User: The target is ribosomal protein S27AE from Actinomycetes, possibly one domain of it: MSLLLARTNAEAHLYMELQPCGTCGATEFHPRSSVVMAEGDLASRYHGACPNCGTEREYTFRIPEDIIFPEADRVRFGADEPSELLDPGDWLWVADLYTRHTPADPGGLPDADRARFGRDLATAVAAIEEVLKFVPAGADQVPPEAFFSERGREVYATEPGRFRAARLKAVEYAYRELAEGFLG

The starting nanobody, numbered sequentially along its chain, is: QVQLQESGGGLVQAGGSLRLSCAASGSGGRAIFMGWYRQAPGKEREFVAGIAKKGKALYADSVKGRFTISRDNAKNTVYLQMNSLKPEDTAVYYCAVLVELSDDDDDDDGTWVRYWGQGTQVTVSS

Here is the predicted structure of the unmutated complex.
Amino acid sequence: MSLLLARTNAEAHLYMELQPCGTCGATEFHPRSSVVMAEGDLASRYHGACPNCGTEREYTFRIPEDIIFPEADRVRFGADEPSELLDPGDWLWVADLYTRHTPADPGGLPDADRARFGRDLATAVAAIEEVLKFVPAGADQVPPEAFFSERGREVYATEPGRFRAARLKAVEYAYRELAEGFLG
Amino acid sequence: QVQLQESGGGLVQAGGSLRLSCAASGSGGRAIFMGWYRQAPGKEREFVAGIAKKGKALYADSVKGRFTISRDNAKNTVYLQMNSLKPEDTAVYYCAVLVELSDDDDDDDGTWVRYWGQGTQVTVSS
């Protein structure tokens, strides 16, 4: 079985945070990382014991050959290609996770709180952008065959209309505008 | 960003030795892995050896026992000692550095970037 690509360290960590321990179901996981050789090239290896039950957990991902430049004031999980680790439903779920407790208005918040909510919104924007990468050129929605995870299929089945491109773009715009208010 | 300066290639008889070096400069990031790939005419580029920041070394099976990789962190330089060279070791050898770009020493959420050197020719005559 070929290893899946982790386009960034941030993507790898996000993926692992979404995986429950196979023994006890706990999601907390603080792996140690290393670089190993796999499939004729470099791979990132993450391993450690589940903090709840002690079961050894391990993940290995391909490391990209292409350069991914970080951008100031922007969260980025990968380049132009869609994620191999998280499907459109996973990404939308992540966007929801990072926005569920965000205040409508930064007014009156301490600087540290405003910065944190701004980063959370920037993360949600990046997640919506990841959903949009699954929309084929000329298409108006994420195709049903793009969903490959149990979580992603459940998110899709609950409300398929959330995966229309126009709706995703409207949500992205709204989150981007709100993030600018918190960050600046 | 990161600039790589390779040296040490050349022509050598079978059974001989060469030492390659690669100095990395301009790095503001963390070099988590430094190493060497090679490409022979008409073949794809292949991994040869690499060494992590903490000193763990990795080798392709074809060079184990003959090649030794080492790293001088003070000089930000990686070395490849190549002994018992064979004609099949003839290739262009490329230095490669894997960098994690992050604004914070505690931030493990950075981006991986792989930089390549321009390559140095190693030719092993029979």
């Amino acid at each position: 079985m070929s290893l899946l690509l982790a386009r960034t360290n941030a993507e790898a960590h996000l993926y692992m945070e979404l995986q429950p321990c196979g023994t006890c179901g706990a999601t907390e996981f603080h792996p140690r990382s290393s670089v190993v050789m796999a499939e004729g090239d470099l791979a990132s290896r993450y391993h450690g014991a589940c903090p709840n039950c002690g079961t050894e957990r391990e993940y290995t991902f391909r490391i990209p050959e292409d350069i991914i430049f970080p951008e100031a004031d922007r969260v980025r999980f990968g380049a132009d290609e869609p994620s191999e680790l998280l499907d459109p439903g996973d990404w939308l779920w992540v966007a929801d996770l990072y926005t569920r407790h965000t205040p409508a208005d930064p007014g009156g918040l301490p600087d540290a709180d405003r910065a944190r909510f701004g980063r959370d919104l920037a993360t949600a924007v990046a997640a919506i952008e990841e959903v949009l990468k699954f929309v084929p050129a000329g298409a108006d929605q994420v195709p049903p065959e793009a969903f490959f995870s149990e979580r992603g299929r459940e998110v899709y089945a609950t409300e398929p209309g959330r995966f229309r491109a126009a709706r995703l773009k409207a949500v992205e715009y709204a989150y981007r505008e709100l993030a600018e208010g918190f960050l600046g | 960003q990161v600039q790589l300066q390779e040296s040490g290639g050349g022509l050598v008889q079978a059974g001989g030795s060469l030492r390659l070096s690669c100095a990395a400069s301009g790095s503001g990031g963390r070099a988590i892995f430094m190493g060497w790939y090679r490409q022979a005419p008409g073949k794809e580029r292949e991994f040869v050896a690499g060494i992590a920041k903490k000193g763990k070394a990795l080798y392709a099976d074809s060079v184990k026992g003959r090649f030794t990789i080492s790293r001088d962190n003070a000089k930000n330089t990686v070395y490849l000692q190549m002994n018992s060279l064979k004609p099949e070791d003839t290739a262009v050898y490329y230095c490669a550095v894997l960098v994690e770009l992050s604004d914070d020493d505690d931030d493990d959420d950075g981006t991986w970037v792989r930089y390549w050197g321009q390559g140095t020719q190693v030719t092993v005559s029979s």

Expert: All structures and binding effects here are predicted by computation, not measured in a laboratory.

User: What happens with aspartate 108 to serine and arginine 114 to tyrosine, both in the binder's CDR3?

Expert: The variant ranks lower, so the starting sequence remains the working design. Neither has a reliable modelled placement on the target, so contacts cannot explain the difference.

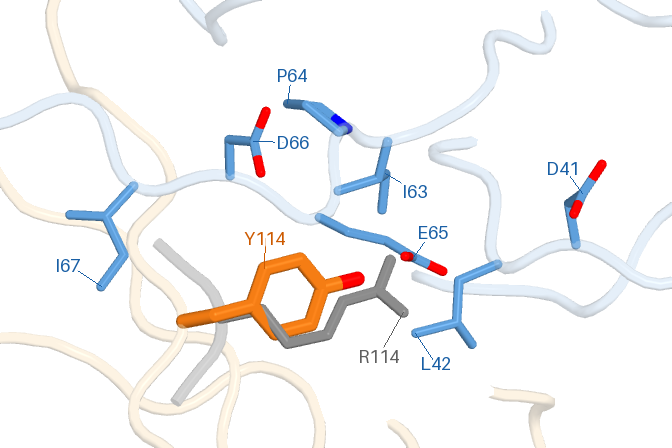
Arginine 114 to tyrosine near target Asp41, Leu42 and Ile63, with the old side chain gray, the new one orange and target residues blue. Throughout, dashed lines are the polar contacts of just the one model drawn; the text counts only contacts that most of the models share.

User: What about tryptophan 112 to tyrosine and valine 113 to tyrosine, also in CDR3?

Expert: The modelled interface improves, and this becomes the working design. A well-defined binding arrangement now emerges. Tyr112 hydrogen-bonds to target Ser33 and the backbone of Ser33 and Ser34, while resting against those serines, Val35, Ser44 and Ile63. Tyr113 lies against target Pro64 and Ile67. Tyrosine's ring and hydroxyl plausibly suit this mixed polar and nonpolar surface, though neither edit can be credited alone.

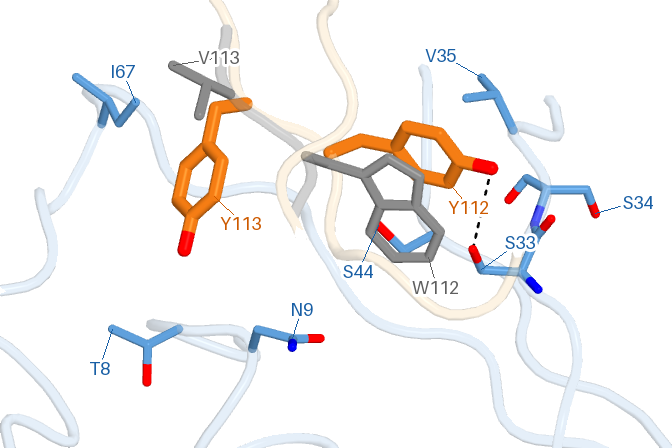
Tryptophan 112 to tyrosine and valine 113 to tyrosine, superimposed near target Ser33, Ser34, Val35 and Ile67.

User: And aspartate 108 to tyrosine on its own?

Expert: The predicted effect is negative, so Asp108 stays. Its backbone hydrogen-bonds to target Ser33, whereas the variant has no dependable placement. A bulky ring may disturb how this stretch of CDR3 meets the target strand.

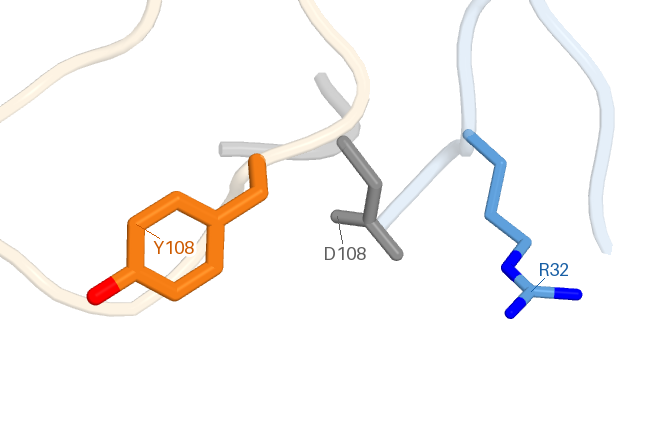
Aspartate 108 to tyrosine, superimposed near target Arg32.

User: How do leucine 58 to phenylalanine in CDR2 and threonine 111 to arginine in CDR3 fare?

Expert: Computed binding goes down sharply, and both are dropped. In the working design, Leu58 touches target Met37, while Thr111 nestles against target Thr8 and Asn9 and hydrogen-bonds to Asn9 and Tyr46. The variant's position is uncertain. A long, charged arginine may not fit threonine's small polar site, but phenylalanine could also contribute.

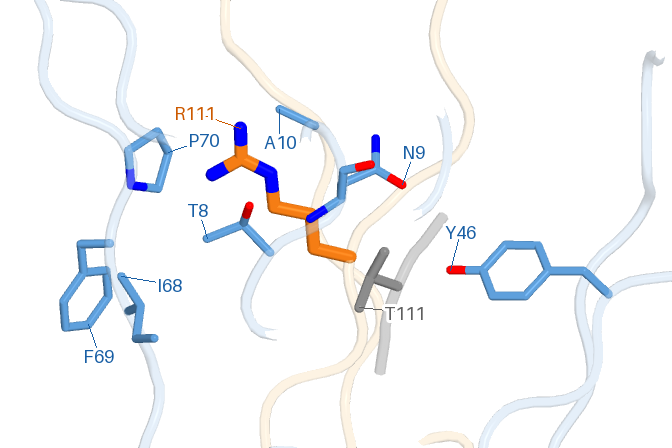
Threonine 111 to arginine, superimposed near target Thr8, Asn9 and Tyr46.

User: What does tyrosine 115 to serine do in CDR3?

Expert: It is predicted to be damaging, so Tyr115 is kept. Its ring lies against target Ile67 and Phe69. Serine is probably too small and polar to cover that hydrophobic patch, and the variant finds no clear orientation.

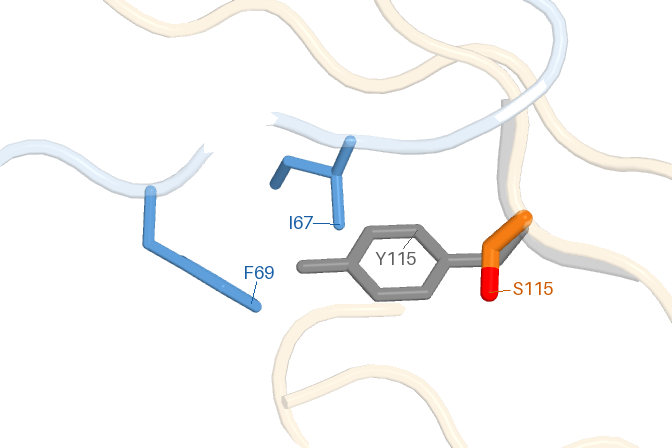
Tyrosine 115 to serine beside target Ile67 and Phe69.

User: Suppose CDR3 takes threonine 111 to leucine and arginine 114 to glycine?

Expert: The modelled interface deteriorates severely, and the working design stands. Leucine lacks the hydroxyl that Thr111 offers target Asn9 and Tyr46. Glycine cannot reproduce Arg114's salt bridge to target Asp41 or its packing against Ile63, whose backbone Arg114 also hydrogen-bonds. Either loss might explain why the complex is no longer well defined.

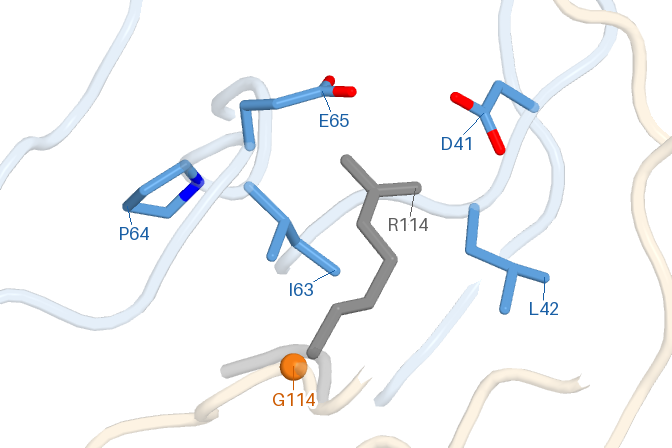
Arginine 114 to glycine, superimposed near target Asp41, Leu42 and Ile63.

User: What about isoleucine 32 to leucine in CDR1, with leucine 98 to tyrosine, serine 102 to alanine and glycine 110 to serine in CDR3?

Expert: This variant ranks far lower and is set aside. Before the edits, Ile32 grazes target Val35, Ser102 grazes Asn9, and Gly110's backbone hydrogen-bonds to target Ser33 and Tyr46. Leu98 sits against target Val35 and Leu42, where tyrosine may be too large. The variant cannot be placed reliably, and the cause cannot be isolated.

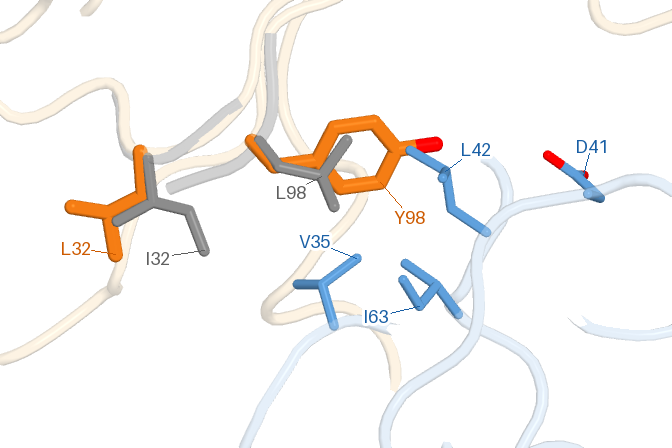
Leucine 98 to tyrosine and isoleucine 32 to leucine, superimposed near target Val35, Leu42 and Ile63.

User: And leucine 98 to glycine alone?

Expert: The predicted effect is strongly negative, so Leu98 remains. Glycine removes the side chain that meets target Val35 and Leu42, and no clear arrangement survives. Leucine probably supplies important hydrophobic packing, and glycine may also loosen the base of CDR3.

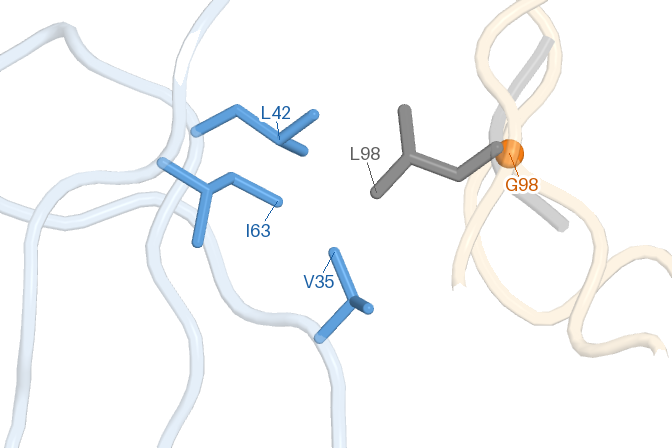
Leucine 98 to glycine near target Val35, Leu42 and Ile63.

User: What comes of leucine 98 to proline, aspartate 108 to leucine, aspartate 109 to arginine and glycine 110 to isoleucine?

Expert: Computed binding falls steeply, and none is kept. Besides replacing Leu98, these edits alter a CDR3 stretch whose backbone hydrogen-bonds to the target: Asp108 to Ser33, Asp109 to His13, and Gly110 to Ser33 and Tyr46. The variant's placement is unresolved. Proline's constraint, added bulk or the charge reversal could each be responsible.

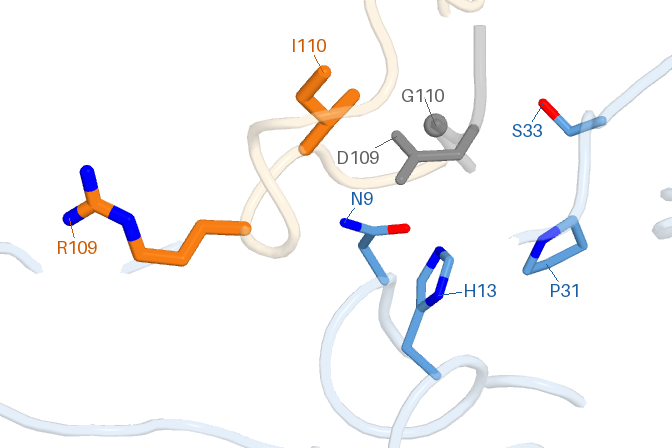
Aspartate 109 to arginine and glycine 110 to isoleucine, superimposed near target Asn9, His13 and Ser33.

User: How does alanine 52 to phenylalanine in CDR2 do?

Expert: It is predicted to be advantageous and joins the working design. Alanine makes no lasting target contact, whereas phenylalanine reaches target Val35. The added hydrophobic packing apparently outweighs losses elsewhere: binder Phe47 leaves target Leu42, binder Leu101 leaves Ile67, and binder Asp109 loses its backbone hydrogen bond to His13.

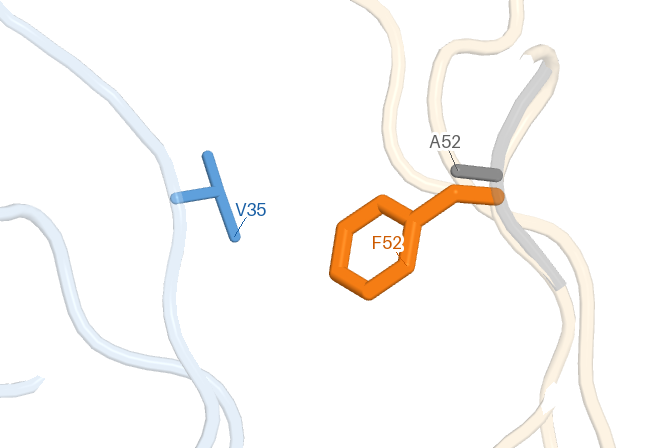
Alanine 52 to phenylalanine beside target Val35.

User: What about phenylalanine 52 to histidine, leucine 98 to phenylalanine, glycine 110 to asparagine and tyrosine 113 to histidine?

Expert: The modelled interface deteriorates greatly, so the working design is unchanged. In it, Phe52 meets target Val35, Leu98 meets Val35 and Ile63, Tyr113 meets Ile67, and Gly110 only skims the surface. The variant lacks a trustworthy placement. Histidines may be too polar for these nonpolar partners, and phenylalanine may crowd position 98, but the effects are inseparable.

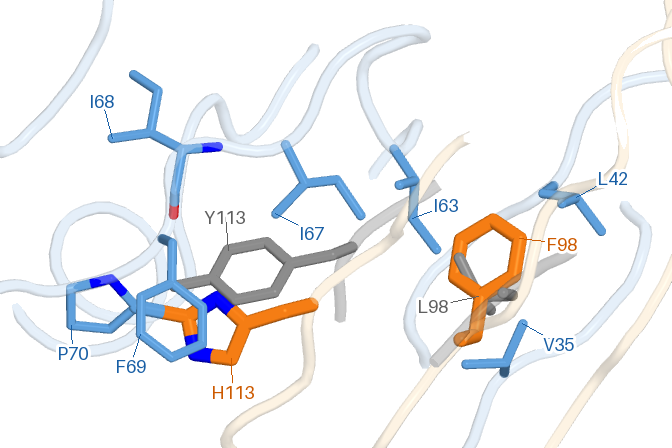
Tyrosine 113 to histidine and leucine 98 to phenylalanine near target Val35, Ile63 and Ile67.

User: And glycine 110 to valine by itself?

Expert: Computed binding goes up, and Val110 enters the working design. Like glycine, it only brushes target Asn9, Ser33 and Tyr46. Nearby, binder Asp108 trades a backbone hydrogen bond with target Ser33 for one with His13. Direct contacts do not explain the gain, though valine may restrict the loop's flexibility.

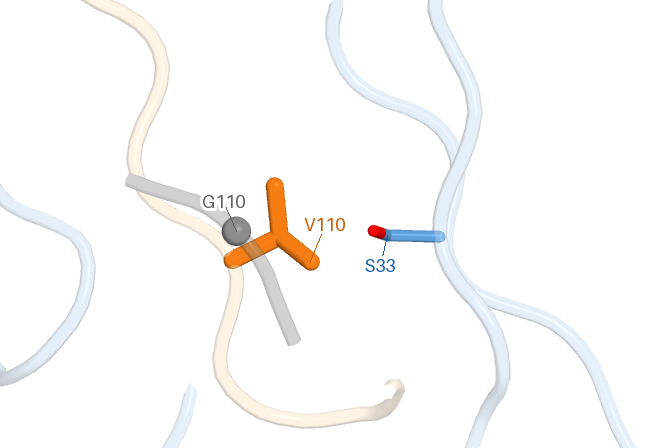
Glycine 110 to valine beside target Ser33.

User: What happens with leucine 58 to histidine and valine 110 to threonine?

Expert: The predicted effect is positive, and both pass into the working design. His58 keeps leucine's contact with target Met37, and Thr110's backbone hydrogen-bonds to target Asn9. Binder Phe33, Phe52 and Arg114 gain packing against target Met37, Val36 and Leu42 respectively, while binder Thr111 stops packing against Asn9. Closer seating on the hydrophobic strand may account for the gain, which could come from either edit.

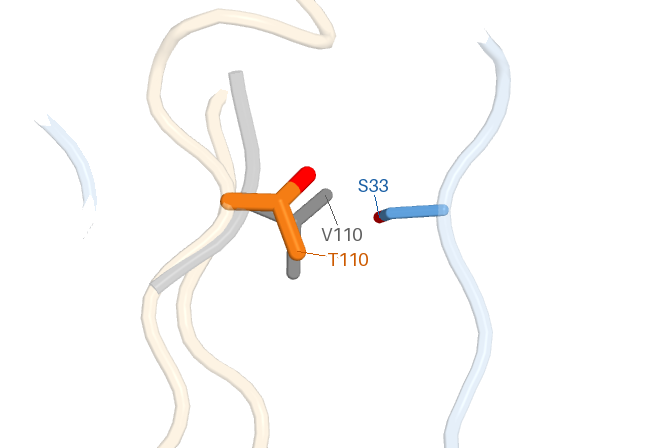
Valine 110 to threonine beside target Ser33.

User: How about histidine 58 to alanine, with aspartate 107 to leucine in CDR3?

Expert: The variant ranks lower, and neither edit is retained. Ala58 still touches target Met37, and position 107 has no persistent target contact either way. The contacts leave the drop unexplained, although alanine may cover less of the methionine, or an exposed leucine may be unfavorable.

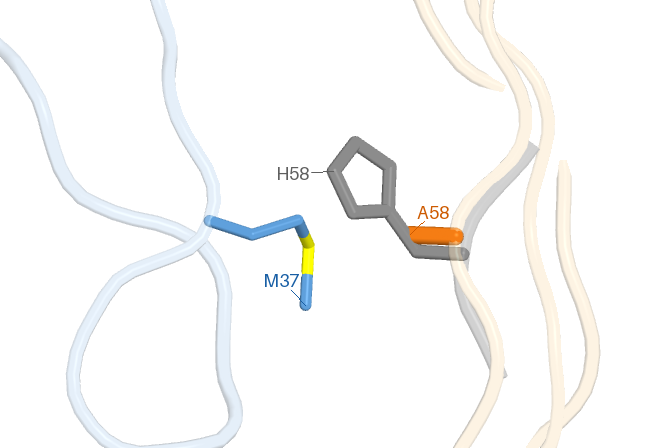
Histidine 58 to alanine beside target Met37.

User: And phenylalanine 33 to tryptophan in CDR1, with leucine 101 to valine, aspartate 108 to asparagine and threonine 110 to valine?

Expert: The modelled interface improves, making this the working design. Trp33 meets target Met37 and Leu42 as phenylalanine does, perhaps covering them more fully. Position 101 stays out of steady contact. Positions 108 and 110 lose their backbone hydrogen bonds to target Asn9 and now touch the target only lightly, while binder Thr111 regains its packing on Asn9. No single edit can take the credit.

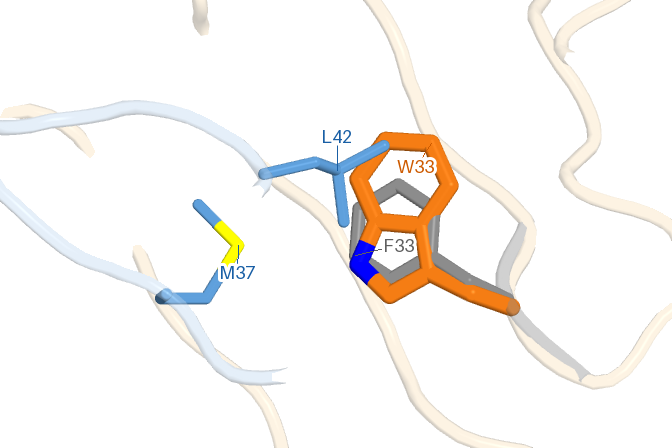
Phenylalanine 33 to tryptophan beside target Met37 and Leu42.

User: Which design is best overall?

Expert: That last variant ranks far above the start and has a confidently predicted interface. It carries Trp33, Phe52, His58, Val101, Asn108, Val110, Tyr112 and Tyr113: QVQLQESGGGLVQAGGSLRLSCAASGSGGRAIWMGWYRQAPGKEREFVAGIFKKGKAHYADSVKGRFTISRDNAKNTVYLQMNSLKPEDTAVYYCAVLVEVSDDDDDNDVTYYRYWGQGTQVTVSS

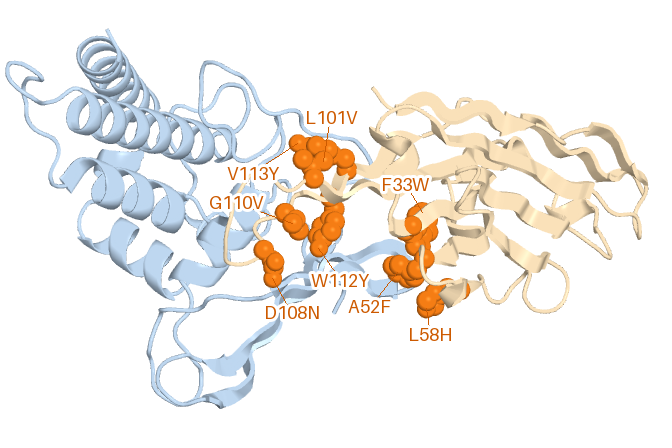
The final complex, with the target pale blue, the binder pale orange and side chains that differ from the start as orange spheres.

User: What does this target want from a binder?

Expert: The predictions favor hydrophobic and aromatic cover for target Val35, Met37 and Leu42, supplied by binder Ile32, Trp33, Phe47, Phe52, His58 and Leu98. They also favor tyrosines in CDR3, with Tyr112 hydrogen-bonding to target Ser33 and Ser34, and Tyr113 and Tyr115 against target Ile67.

Polar partners complete the modelled interface. Binder Arg114 and framework Tyr37 engage target Asp41, and framework Arg45 and Trp116 engage target Glu65. At target Asn9, binder Asp109 makes a hydrogen bond and the compact Thr111 packs alongside, while valine or threonine fits at binder position 110.

Single edits argue against glycine at binder position 98, serine at 115 and tyrosine at 108. Other replacements for Leu98, larger residues at 111 and removal of Arg114 also look unfavorable in the predictions, though that evidence comes only from combined edits.